Nanobody mutations at the surface of tail completion protein gp17

We start with a nanobody of 124 residues, modelled against tail completion protein gp17 from Pseudoalteromonas. Nothing here rests on a binding experiment: every structure and every effect is a prediction.

Target sequence: MINTAVTQILYQLSDEVYEREVPSNAILPALCYRPVTDRPNETLDLTGYREARYQISAVATNSTEAAALAKQLRNHLKHLAGAFEGINISLIKEENTTPDFSGDPNVYRSIIDFTFYYGEQP

Starting nanobody: QVQLQQSGGGLVQAGGSLRLSCAASGRTDGYPTMGWFRQAPGKEREFVGGINWLLGTTTYADSVRGRFTISRDDAKATVYLQMNSLKPEDTAVYYCATGRRFRISDDEEKYDIWGQGTQVTVSS

Co-folded model of the target and the binder:
Amino acid sequence: MINTAVTQILYQLSDEVYEREVPSNAILPALCYRPVTDRPNETLDLTGYREARYQISAVATNSTEAAALAKQLRNHLKHLAGAFEGINISLIKEENTTPDFSGDPNVYRSIIDFTFYYGEQP
Amino acid sequence: QVQLQQSGGGLVQAGGSLRLSCAASGRTDGYPTMGWFRQAPGKEREFVGGINWLLGTTTYADSVRGRFTISRDDAKATVYLQMNSLKPEDTAVYYCATGRRFRISDDEEKYDIWGQGTQVTVSS
């Protein structure tokens, strides 16, 4: 449900979008997303309003490209709201960035957590 | 909310040069790629070249490689198409376009916002 909306949103940026991990044969650069939590909003318990936290990674063969794709991701999401796959997204909040140092000299990740505030369309 | 204003163009003799400009205004963040397309009378629109604003990388269609150069001025939010060694077959309306995709694409459907078009006529 929200996962499908997140996928649709990320496909606006790239043909290479993966859940949880990027396959070894994937074409880079790519976006990878991982659901972290999905919970009801405790303040709006009668509205069906929810908060879904996702970790989204920009994955590339060099650090400059990973950072540039992550910049695009931030730019795209910071003003995004509306209906996606039957889901009404009211706000997307950037929570934090996680530095990537995986030790793999051929793969670079820029990792950002986002919270999607959403409800179902009536 | 993003608008593209094109300038330049006109009539030039074969072998000559011309520079097109495409100025972006409004909320341009989130639009990392700009493509140039052209359409000759009676033909389908074709990709000329593009630039990724965040990386500064460029790509070109084979028909213009080595003759056309794309550059940018970040302070003016403007992309330029420098066209050298022009041929009569370069005669077309040239369009700039921008989109949310990170990778430069030769597919016009990947671009959301289009400039108004600029006529380039190359006489022999």

Residues are numbered sequentially along each chain, with no antibody numbering scheme. The nanobody brings all three CDR loops to a mostly helical site. CDR1 follows the target's helix from Gln72 to His79, while Leu54 and Leu55 of CDR2 cover the earlier turns, starting at the target's Thr64. In CDR3, Arg100 holds the target's Gln72 and His76, Arg101 reaches across to its Asp15, and Phe102 settles between the helix and its Leu13 and Pro29. We compare each mutant with the template, meaning the best design up to that point.

1. Asp29→Ser, in CDR1, is strongly disfavored by the calculation. The aspartate lies against the target's Asn75 and forms a salt bridge with its Lys78. Serine offers a hydrogen bond to Asn75 instead, and nearby the binder's Arg27 loses its hydrogen bond to the target's His79. Serine is both shorter and uncharged, so the cost probably comes from giving up close packing and an ion pair at once.

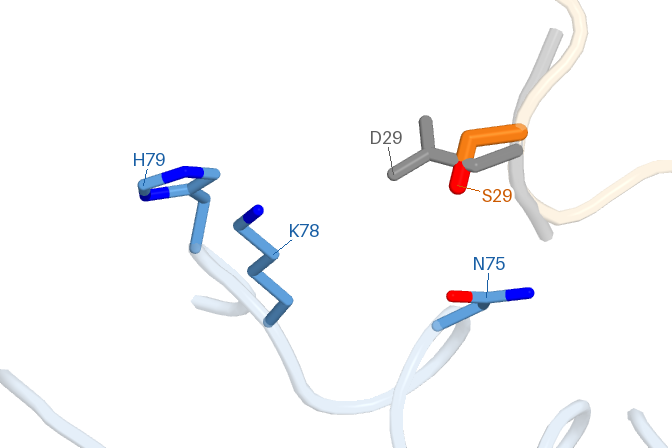
Asp29→Ser is shown beside the target's Asn75, Lys78 and His79, with the old side chain in gray, the new one in orange and target residues in blue. These views use one predicted model apiece and draw its polar contacts as dashes; the discussion ignores those that don't recur across predictions.

2. With Gly30→Asn/Arg101→Met, the modelled interaction gets weaker. In CDR1, Asn30 keeps glycine's backbone hydrogen bond to the target's Gln72 and adds a bond to the backbone of His76. In CDR3, Arg101 donates a hydrogen bond to the target's Tyr11 backbone, touches Leu13 and pairs with Asp15, whereas methionine only lies along Leu13, Ser14 and Asp15. The binder's Asp29 and Phe102 gain contacts, but its Arg100 lets go of His76. Losing the charge opposite Asp15 is a plausible cause, although we cannot separate the two mutations.

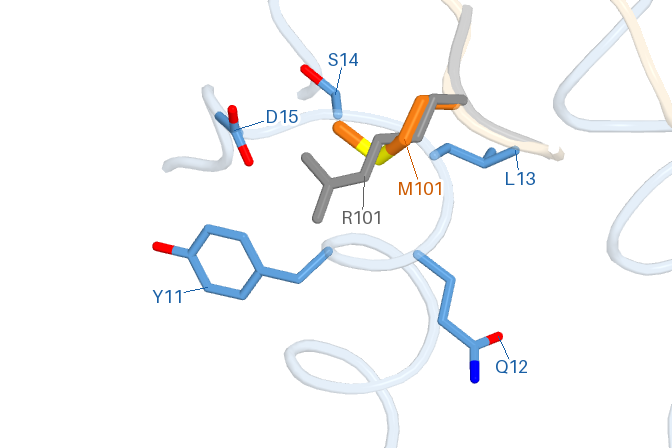
Arg101→Met is shown with the target's stretch from Tyr11 to Asp15.

3. Asp29→Asn underperforms in silico. Asparagine has nearly the shape of aspartate and still rests on the target's Asn75, but its neutral amide cannot form the salt bridge with Lys78. The binder's Arg27 also stops leaning on the target's His79. The drop is smaller than with serine, which suggests that the charge and the fit against Asn75 each contribute something.

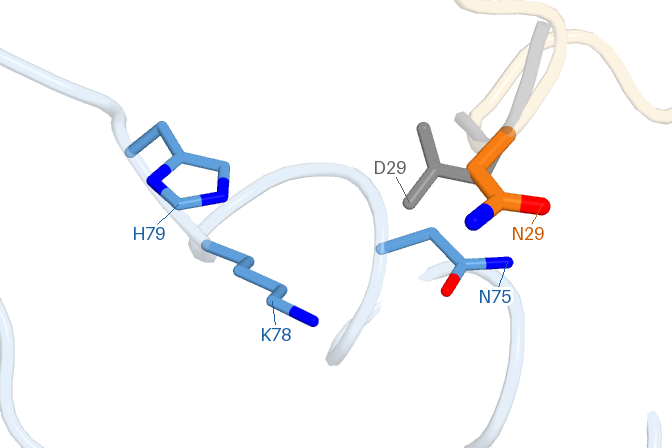
Asp29→Asn appears alongside the target's Asn75, Lys78 and His79.

4. Arg101→Lys leaves the predicted interaction about where it was. Lysine reproduces both of arginine's polar contacts, the hydrogen bond to the target's Tyr11 backbone and the salt bridge with Asp15. Its chain touches Gln12 instead of Leu13, and the binder's Phe102 picks up a contact with the target's Gln72. Apparently either long, positive side chain can serve here. With no clear gain, the starting design remains our template.

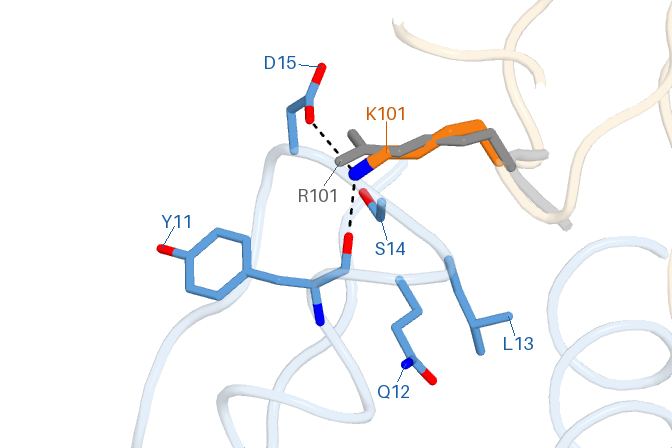
Arg101→Lys is drawn with the target's Tyr11, Gln12, Leu13, Ser14 and Asp15.

5. For Pro32→Leu/Leu55→Phe, the modelled interaction gets much weaker. In the template, Pro32 of CDR1 sits against the target's Gln72, and Leu55 of CDR2 fits over Thr64, Glu65 and Ala68. The mutant cannot be placed reliably on the target, so we have no new contacts to read. Both replacements are bulkier and might crowd the helix, but either one could be responsible.

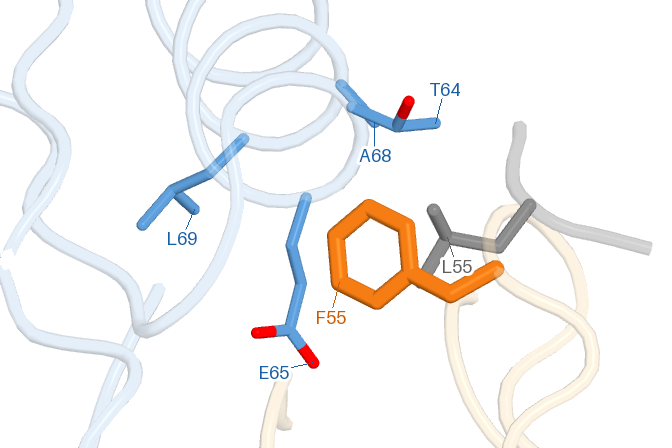
Leu55→Phe is shown near the target's Thr64, Glu65, Ala68 and Leu69.

6. Gly30→Ala comes out essentially level with the template in the calculation. Glycine's backbone hydrogen bond to the target's Gln72 gives way to faint contacts between alanine and Gln72, Asn75 and His76. Next door, the binder's Asp29 gains a backbone hydrogen bond to Asn75. There seems to be room for a methyl group, with gains and losses roughly cancelling, and we keep glycine.

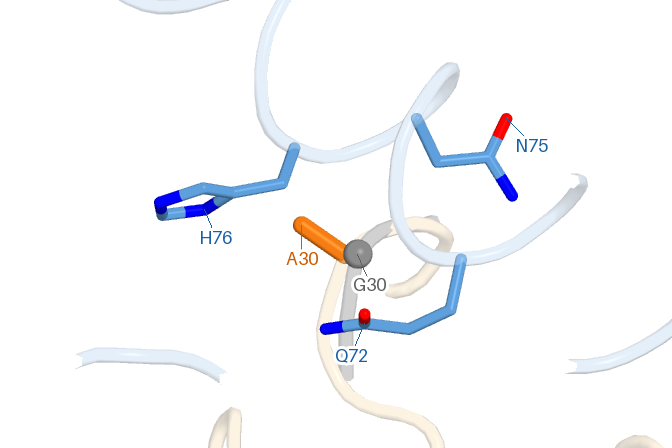
Gly30→Ala is shown facing the target's Gln72, Asn75 and His76.

7. Leu54→Ile/Arg101→Val underperforms badly in silico. Leu54 of CDR2 normally nestles among the target's Ala68, Lys71 and Gln72, while Arg101 ties CDR3 to Tyr11 and Asp15. No dependable binding arrangement emerges for the mutant. Valine has neither the length nor the charge to pair with Asp15, and isoleucine branches closer to the backbone than leucine, which may spoil the fit. We cannot tell how the loss divides between them.

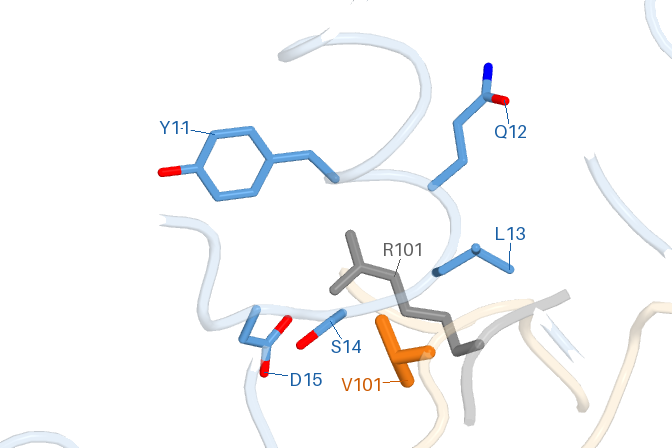
Arg101→Val is drawn beside the target's residues Tyr11 through Asp15.

8. Arg100→Leu/Arg101→Lys is favored by the calculation. Leucine gives up arginine's hydrogen bond to the target's His76, but keeps the backbone bond to Gln72 and fits against both His76 and Gln12. Lys101 again holds the Tyr11 backbone and Asp15. Since lysine alone made little difference in mutant 4, the gain likely comes from Leu100, at least with lysine beside it. A compact nonpolar side chain may suit the space between these two target helices better than a flexible, charged one. This mutant becomes the template.

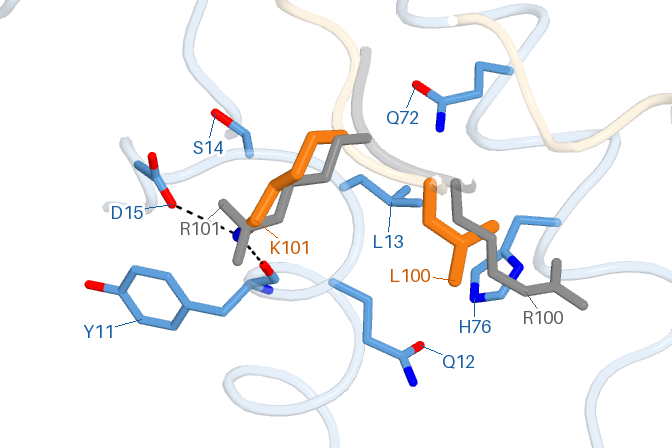
Arg100→Leu/Arg101→Lys is shown with the target's Tyr11 to Asp15, Gln72 and His76.

9. The calculation heavily disfavors Leu55→Phe/Leu100→Ile. These mutations replace the leucine covering the target's Thr64, Glu65 and Ala68 and the leucine between its Gln12 and His76, and the complex no longer has a trustworthy geometry. Both positions stay hydrophobic, so shape is the likely problem. Phe55 has now appeared in two heavy losses, which makes it a suspect, but it has not been tested alone and Ile100 may also hurt.

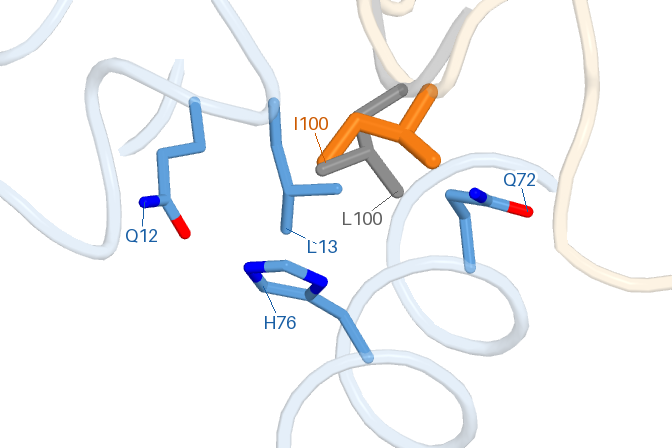
Leu100→Ile appears among the target's Gln12, Leu13, Gln72 and His76.

10. With Leu100→Gln/Lys101→Gly, the modelled interaction weakens sharply. The template uses these neighbors to reach the target's Gln12, Gln72 and His76 on one side, and its Tyr11 and Asp15 on the other. For the mutant, the position of the nanobody is too uncertain to describe. Glutamine makes the packing residue polar, while glycine removes the positive charge and may loosen CDR3. Any of these could contribute.

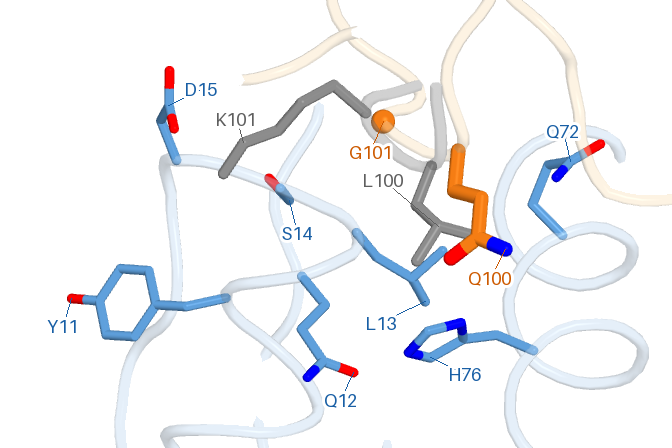
Leu100→Gln/Lys101→Gly is drawn with the target's Tyr11 to Asp15, Gln72 and His76.

11. Asp29→Leu/Gly30→Ser performs about as well as the template in silico. Leu29 loses aspartate's salt bridge to the target's Lys78 and its backbone hydrogen bond to Asn75, but lies against both Lys71 and Asn75. Ser30 retains the backbone bond to Gln72 and adds a hydrogen bond to Asn75. So the salt bridge can be spared in this combination, perhaps because broader packing and a new polar contact make up for it. The template is unchanged.

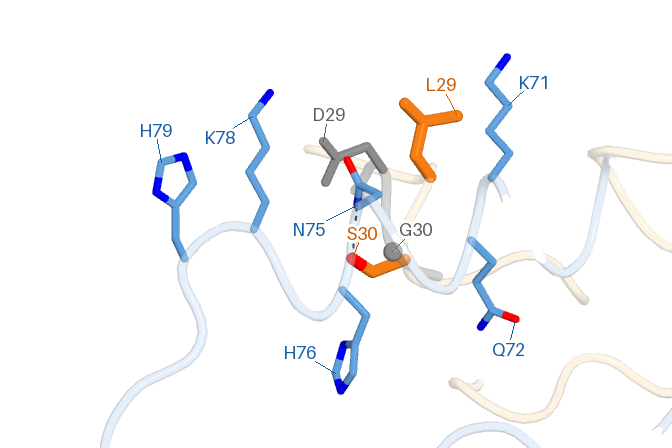
Asp29→Leu/Gly30→Ser is shown along the target's Lys71, Gln72, Asn75, His76, Lys78 and His79.

12. Pro32→Ser/Leu55→Lys is disfavored in the calculation by a wide margin. Ser32 still touches the target's Gln72, as proline does, and now hydrogen bonds to it. Lys55 forms a salt bridge with Glu65, but gives up leucine's snug contact with Thr64, Glu65 and Ala68. An exposed ion pair competes with water and may be a poor trade for that nonpolar cover. Replacing proline with serine could also loosen CDR1, so the cause stays open.

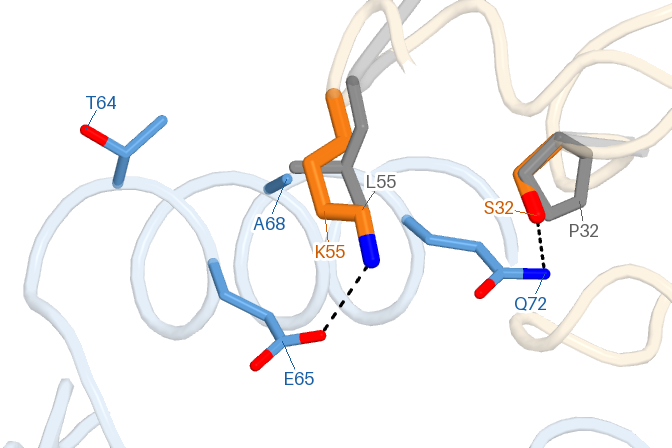
Pro32→Ser/Leu55→Lys is shown with the target's Thr64, Glu65, Ala68 and Gln72.

13. Gly30→Ala, tried on the current template, makes the modelled interaction stronger. This time alanine preserves the backbone hydrogen bond to the target's Gln72 while its methyl group presses against Asn75 and His76. The binder's Leu100 also gains a contact with the target's Leu13. The same mutation was neutral in mutant 6, before Leu100 and Lys101 were present. Since positions 30 and 100 both meet His76, leucine may let alanine seat more closely than arginine did. We carry Ala30 forward.

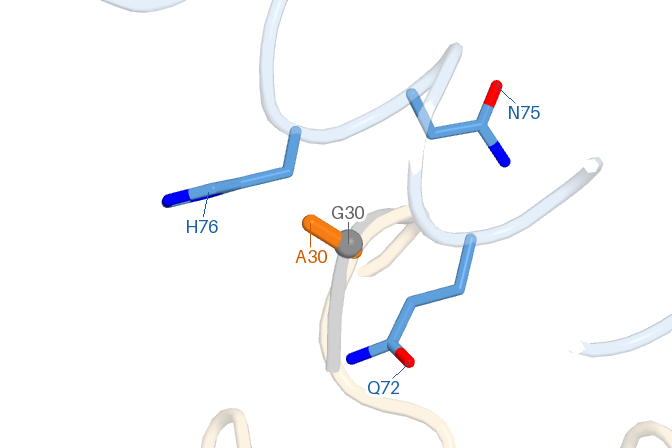
Gly30→Ala is drawn next to the target's Gln72, Asn75 and His76.

14. Phe102→Leu greatly underperforms the template in silico. The phenylalanine ring sits among the target's Pro29, Glu65, Ala68 and Leu69, and its backbone hydrogen bonds to the backbone of Leu13. With leucine, the prediction no longer settles on a convincing complex. Here a single mutation accounts for the loss. Leucine is hydrophobic too, but it is smaller and lacks the flat ring, so it probably leaves this pocket underfilled.

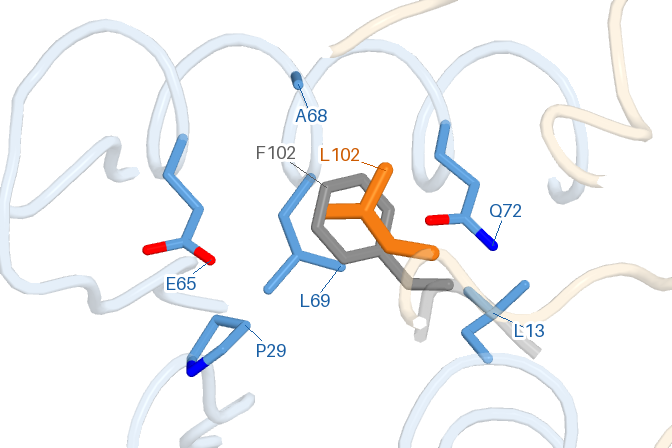
Phe102→Leu is shown among the target's Leu13, Pro29, Glu65, Ala68, Leu69 and Gln72.

15. Pro32→Val/Asp112→Leu outperforms the template in silico. Valine rests against the target's Gln72 just as proline does. Position 112, in CDR3, has no persistent contact with the target either before or after, and the binder's Leu100 loses its contact with the target's Leu13. The contacts do not explain this gain. A change in loop shape is possible, but we cannot credit either mutation alone, and we keep both.

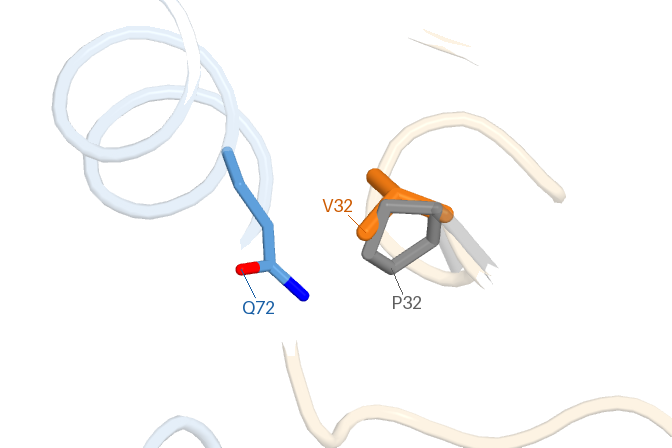
Pro32→Val is shown beside the target's Gln72.

That mutant is our best design overall, carrying Gly30→Ala/Pro32→Val/Arg100→Leu/Arg101→Lys/Asp112→Leu. The calculation favors it strongly over the start and places it on the target with confidence. In this model, the binder's Lys110 joins Lys101 in pairing with the target's Asp15.

Final nanobody: QVQLQQSGGGLVQAGGSLRLSCAASGRTDAYVTMGWFRQAPGKEREFVGGINWLLGTTTYADSVRGRFTISRDDAKATVYLQMNSLKPEDTAVYYCATGLKFRISDDEEKYLIWGQGTQVTVSS

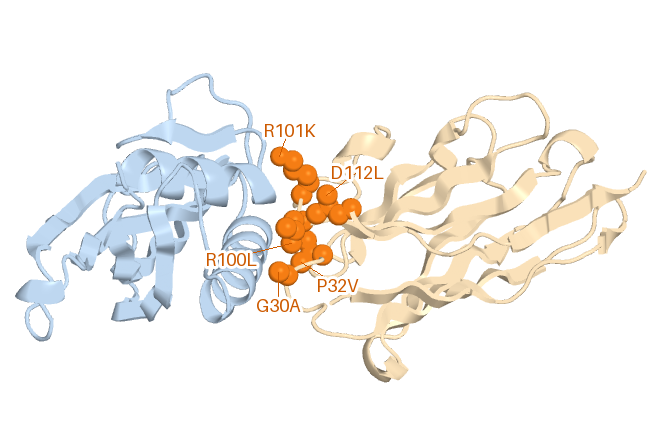
The whole final complex is shown with the target in pale blue, the binder in pale orange and the side chains that differ from the start as orange spheres.

So what does gp17 want from a binder? In CDR3, the predictions favor an aromatic ring at position 102, in the pocket by the target's Pro29 and Leu69. They favor leucine at 100, between the target's Gln12 and His76, and lysine or arginine at 101, facing its Asp15. In CDR1, they favor alanine at 30 once Leu100 and Lys101 are present, with the backbone bonded to the target's Gln72. Aspartate suits position 29, opposite the target's Lys78, although leucine does as well when paired with Ser30. Val32 and Leu112 are favored as a pair.

The predictions argue against serine or asparagine at 29 and leucine at 102. They also suggest keeping the CDR2 leucines at 54 and 55 over the target's Ala68, and keeping the charge at 101. Every mutant that gave up one of these fared worse, though each carried a second mutation. For this site, the calculation tends to favor closely fitted nonpolar side chains along the helices, with charged partners at the edges.